# Designing a minibinder against a Massilia PilZ domain-containing protein

Target sequence: MGDNVFNEQRLTQRKLLKVKALVAVEGCAPITVKTVDVGANGMCIVSPDPIQVGANAQLRFDLFVDGSMTTIDVRGRASYCILSHGDFKVGFNFLNLNLSGMTQLAKFMK

Starting binder, 68 residues: SGLSRAEFRALLALFAENPSDESYRNFRRALREEARNPASGMTREELEEYERELEEFRRELREARRAQ

The target is a PilZ domain-containing protein from Massilia, possibly just one domain of it. The site centres on a target helix bearing L99, M102, T103, A106 and K107, beside loops that carry A40, N41, N96 and L97. The binder meets it mainly through its first two helices.

Every structure and binding effect described here is computed, not measured. Each round mutates the baseline, meaning the best design so far.

## Round 1: L11→F

Binder L11, in helix 1, rests against target M102. What verdict describes the predicted effect of L11→F on binding?

Decline. The drop is large, and the variant cannot be reliably placed on the target. An aromatic ring may fit poorly where leucine sits. The baseline stays.

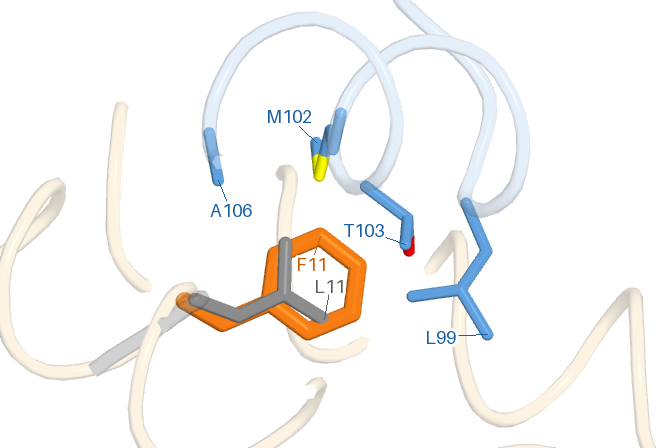
L11→F laid onto the baseline pose near target L99, M102, T103 and A106, with the old side chain gray, the new one orange and target residues blue. Here and below, any dashes link polar atoms that lie close in one sampled model; a bond that most other predictions lack is treated as absent in the text.

## Round 2: R29→L

Binder R29, in helix 2, touches target N96 and hydrogen-bonds to the backbone of target L97. Would discarding R29→L mean missing a better binder?

No, predicted binding declines. Leucine keeps no consistent contact with the target, probably because it lacks arginine's reach and hydrogen-bond donors. R29 stays.

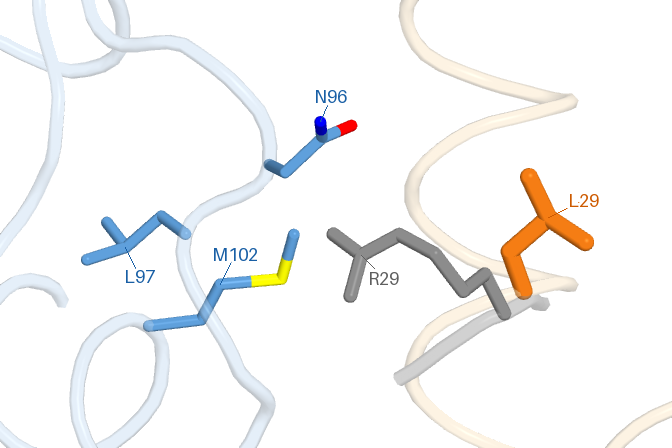
R29→L with target N96, L97 and M102.

## Round 3: A30→V

Binder A30, in helix 2, lies against target L99 and M102. Would the A30→V variant outcompete the baseline?

No, it is predicted to lose by a wide margin, and no dependable pose emerges. The helices may approach too closely here to admit valine's extra methyl groups. A30 stays.

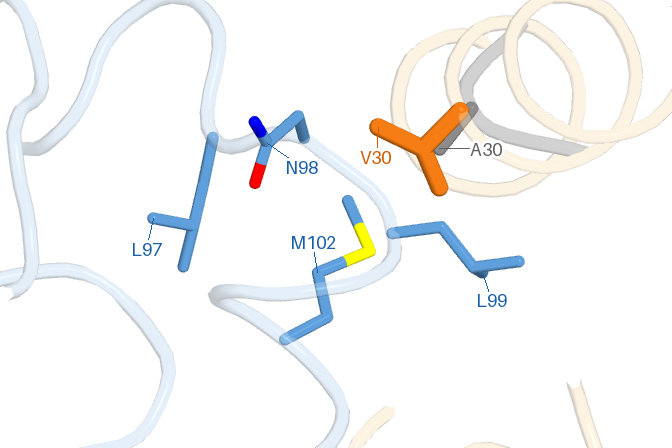
A30→V laid onto the baseline pose, with target L97, N98, L99 and M102.

## Round 4: L11→G

Binder L11 contacts target M102. With L11→G, would the binder hold the target more firmly?

No, far less firmly in the prediction, and its placement becomes uncertain. Glycine removes the hydrophobic side chain and tends to loosen helices, and either effect could matter. L11 stays.

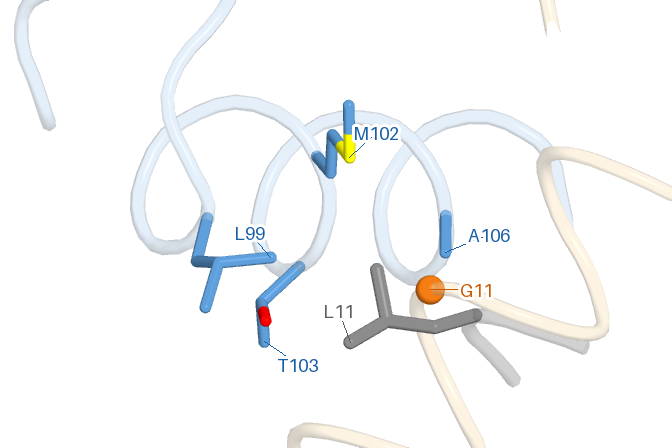
L11→G with target L99, M102, T103 and A106.

## Round 5: E17→L

Binder E17, at the end of helix 1, only grazes target T12, Q13 and A40. Is binding preserved with E17→L?

It is predicted to be preserved and improved. L17 settles against target Q13 and M109, although binder E7 loses its packing against target K107. A nonpolar side chain probably suits the target's methionine better than a carboxylate does. E17→L enters the baseline.

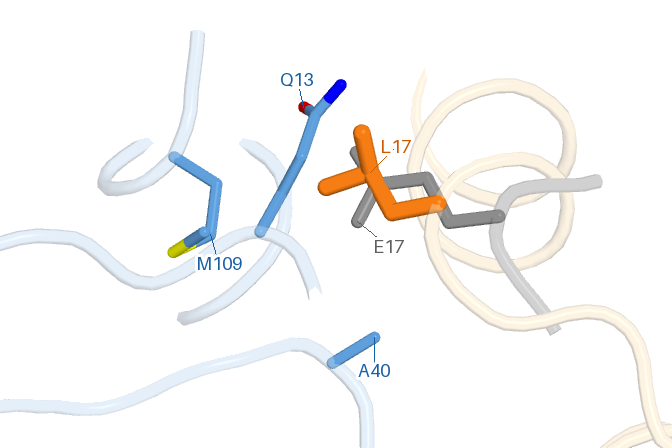
E17→L with target Q13, A40 and M109.

## Round 6: A30→V

In the new baseline, binder A30 still meets target L99 and M102. What is A30→V predicted to bring?

Decline. It is again steep, with no trustworthy pose. The gain at binder position 17 apparently cannot offset crowding here, and alanine remains.

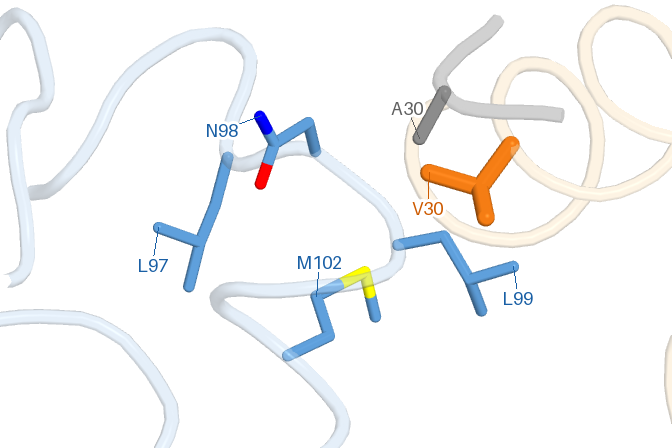
A30→V with target L97, N98, L99 and M102.

## Round 7: R29→I and M42→Y

Binder R29 engages target N96 and the L97 backbone, while binder M42, in a loop, brushes target L99. Would skipping the pair R29→I and M42→Y forfeit a better binder?

No, predicted binding falls sharply, and the complex has no reliable arrangement. Isoleucine cannot make arginine's hydrogen bond, which may contribute, but the two effects cannot be separated. Neither mutation is kept.

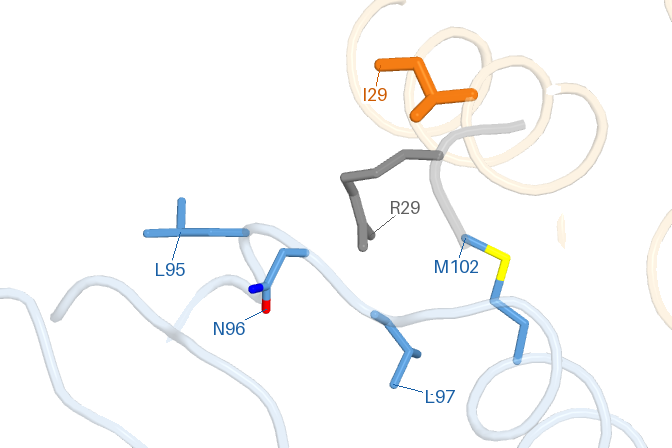
R29→I with target L95, N96, L97 and M102.

## Round 8: L14→I and L17→S

In helix 1, binder L14 contacts target A40, M102, L105, A106 and M109, and binder L17 contacts target Q13 and M109. Would a variant with L14→I and L17→S outcompete the baseline?

No, it is expected to lose heavily. I14 retains only target A40 and A106, and S17 merely skims the target's L11 and T12. Binder L11 loses target L99 and binder N18 loses target N41, though binder E7 regains its packing against K107. Thinner hydrophobic coverage is the likely cause, with each mutation's share unknown. Both leucines stay.

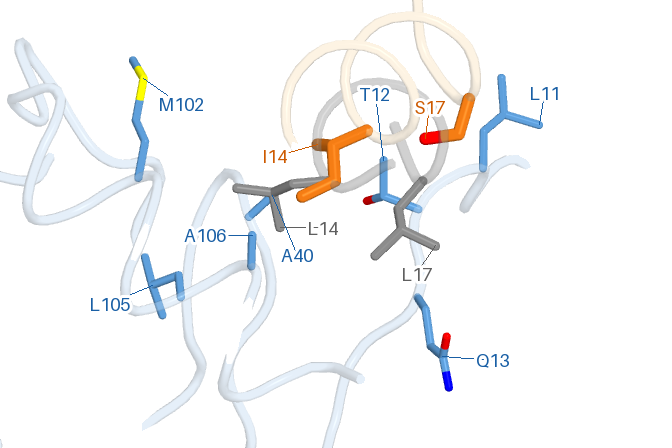
L14→I and L17→S with target L11, T12, Q13, A40, M102, L105 and A106.

## Round 9: L11→M

Binder L11 now touches both L99 and M102 of the target. Would L11→M give a firmer hold?

No, the predicted hold is much weaker, and no pose is convincing. Methionine is hydrophobic too, so the result suggests that leucine's particular shape matters. The baseline is unchanged.

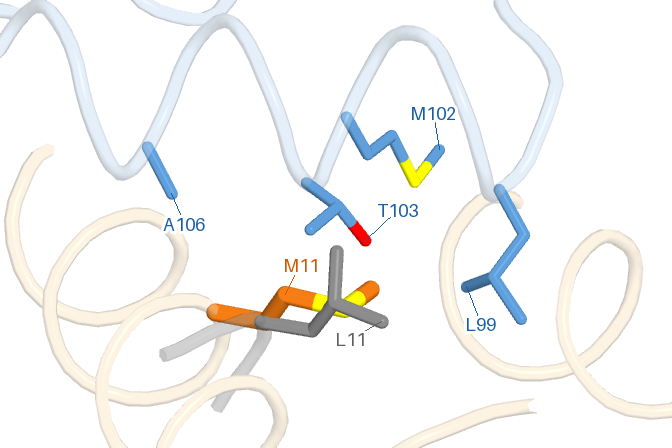
L11→M with target L99, M102, T103 and A106.

## Round 10: L31→K

Binder L31, in helix 2, leans on target L99. Does binding survive L31→K intact?

No, it is predicted to be greatly reduced, and the binder's position is unresolved. Lysine probably spoils a leucine-to-leucine contact by bringing a charge into it. L31 stays.

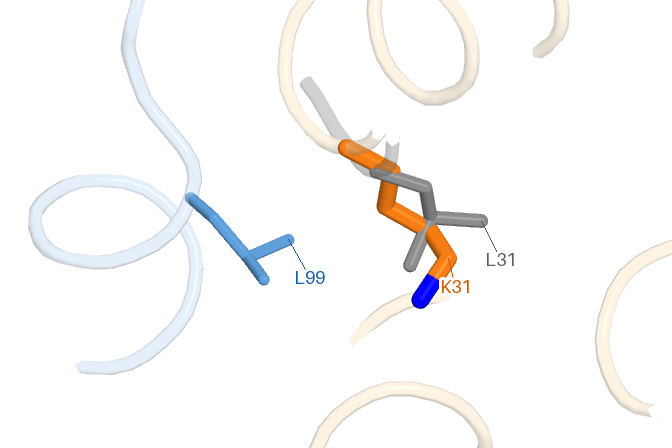
L31→K laid onto the baseline pose, with target L99.

## Round 11: N26→M

Binder N26, in helix 2, has only faint contact with target L95 and M102. Which word sums up the predicted effect of N26→M?

Decline. The loss is large, even though binder M26 and F27 both now press against target M102. Binder R29 loses its hydrogen bond to the target L97 backbone, so the added packing may come at the cost of local fit. N26 stays.

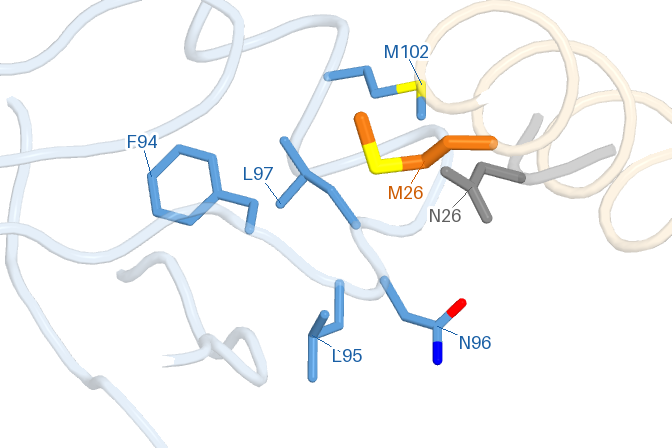
N26→M with target F94, L95, N96, L97 and M102.

## Round 12: M42→T

Binder M42 just reaches target L99 from its loop. Would setting M42→T aside mean overlooking a better binder?

No, computed binding is weaker. T42 has no lasting target contact. Binder L11 loses target L99, and binder L14 loses target L105 and M109, while binder L3 and E7 gain packing against target T103 and K107, respectively. The loop may influence how helix 1 is seated. M42 stays.

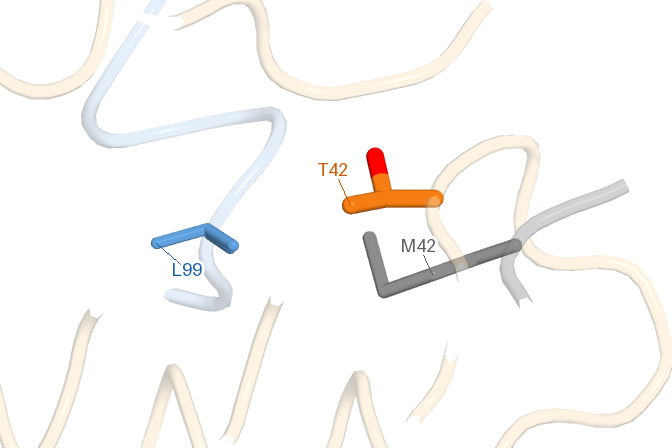
M42→T with target L99.

## Round 13: E34→L

Binder E34, in helix 2, lies alongside target L99. Would the E34→L variant beat the baseline to the target?

No, it is predicted to fall far behind, without a credible pose. Leucine might seem a natural partner for target L99, and the contacts do not explain the loss. E34 stays.

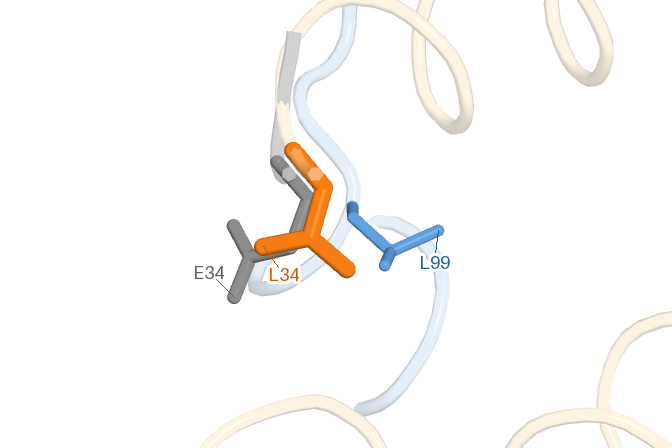
E34→L laid onto the baseline pose, with target L99.

## Round 14: N18→D and F27→M

Binder N18, in the loop after helix 1, contacts target T12 and N41. Binder F27, in helix 2, hardly reaches target M102. With N18→D and F27→M, would the binder hold on more firmly?

Yes, more firmly, according to the prediction. D18 hydrogen-bonds to target N41, and M27 nestles against target M102. A carboxylate is a good acceptor for asparagine's amide, and flexible methionine may reach where a rigid ring does not. Either or both could account for the gain, and both enter the baseline.

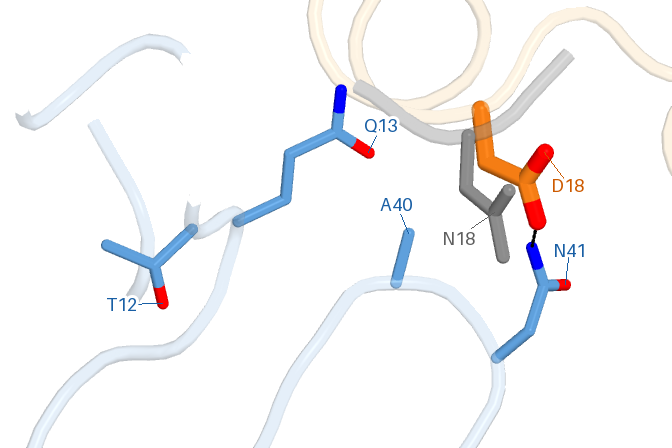
N18→D with target T12, Q13, A40 and N41.

## Round 15: E7→D

Binder E7, in helix 1, touches target T103 and forms a salt bridge with target K107. Is binding preserved with E7→D?

Yes, and it is predicted to improve. D7 keeps both interactions, and binder L11 gains contact with target T103. The shorter acid may let helix 1 sit closer while still pairing with the lysine. E7→D enters the baseline.

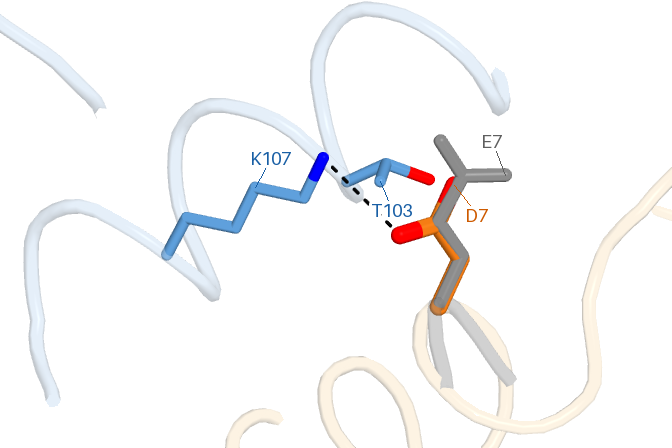
E7→D with target T103 and K107.

## Round 16: L17→V and E34→L

Binder L17 meets target Q13 and M109, and binder E34 meets target L99. What verdict captures the predicted effect of L17→V with E34→L?

Decline. It is a large one. V17 keeps target Q13 but loses M109, L34 still touches target L99, and binder L11 loses target T103. Valine may be too short, but E34→L alone is already costly in round 13, so valine's share is unclear. Neither is kept.

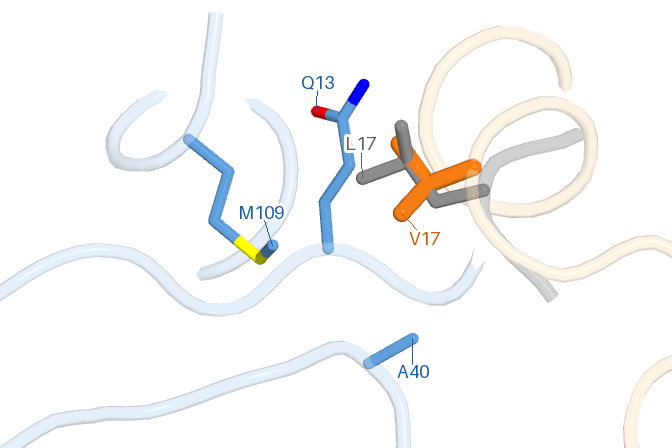
L17→V with target Q13, A40 and M109.

## Round 17: L11→M

Binder L11 now spans target L99, M102 and T103. Would dropping L11→M mean missing a better binder?

No, predicted binding declines. M11 keeps target L99 and M102 but loses T103. As with phenylalanine and glycine, the replacement seems unable to match leucine's compact, branched fit. L11 stays.

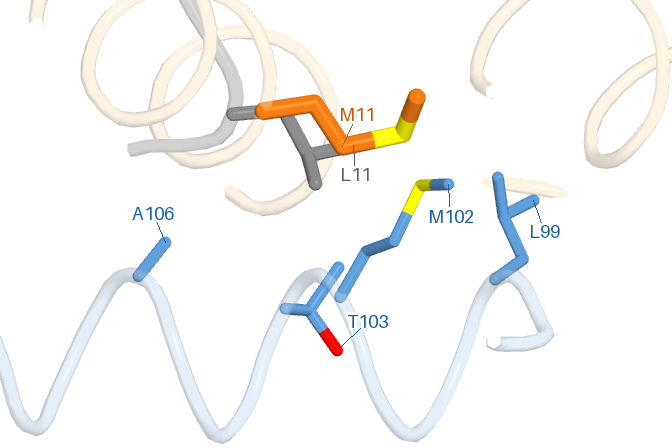
L11→M with target L99, M102, T103 and A106.

## Round 18: L17→M

Binder L17 sits against target Q13 and M109. Would the L17→M variant outcompete the baseline?

Plausibly not, as the two are predicted to be about evenly matched. M17 keeps both contacts, suggesting that this position needs nonpolar reach more than an exact shape. The baseline keeps L17.

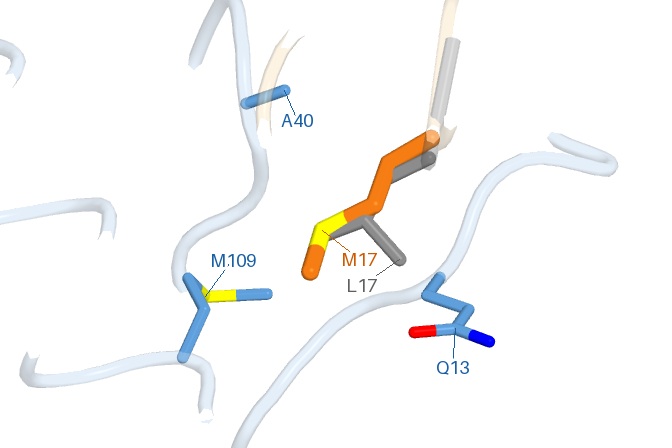
L17→M with target Q13, A40 and M109.

## Round 19: A30→V

Binder A30 now contacts target N98, L99 and M102. Would A30→V tighten this baseline's hold?

No, the modelled hold is far weaker. V30 keeps target L99 and M102 but loses N98. Binder L11 also loses target T103, and binder L31 loses target L99, as though the larger side chain wedges the partners apart. A30 stays.

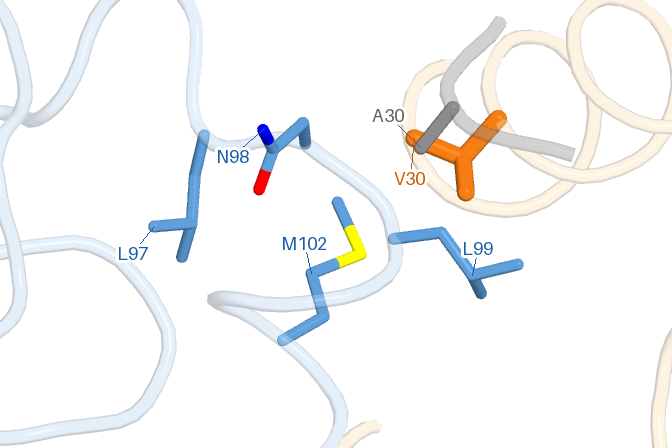
A30→V with target L97, N98, L99 and M102.

## The final design

The best design carries E7→D, E17→L, N18→D and F27→M. It is predicted to bind far better than the start, and its interface is modelled with confidence.

Final sequence: SGLSRADFRALLALFALDPSDESYRNMRRALREEARNPASGMTREELEEYERELEEFRRELREARRAQ

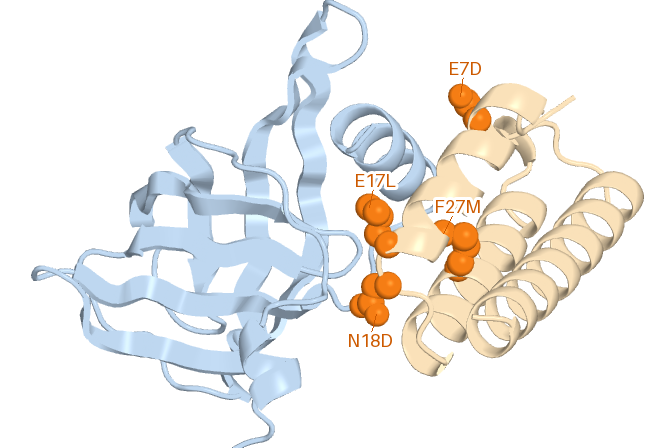
The whole final complex, with the target pale blue, the binder pale orange and the side chains that differ from the start as orange spheres.

## What this target wants

The predictions favor closely fitted hydrophobic side chains around target L99 and M102: leucines at binder positions 11, 14 and 31, and a small alanine at 30. At binder position 17, they favor leucine or methionine, long enough to reach target M109.

Around this core, they favor binder D7 paired with target K107, and binder R29, which hydrogen-bonds to the target L97 backbone in earlier baselines but is not among the final contacts. Binder D18 and S23 hydrogen-bond to target N41, and binder M27 meets target M102, though D18 and M27 are supported only as a pair.

The predictions argue against valine at binder position 30, phenylalanine, glycine or methionine at 11, and lysine at 31. They also favor leaving binder N26, E34 and M42 alone. Making a residue more hydrophobic is no guarantee of better predicted binding, even beside this target's hydrophobic patch.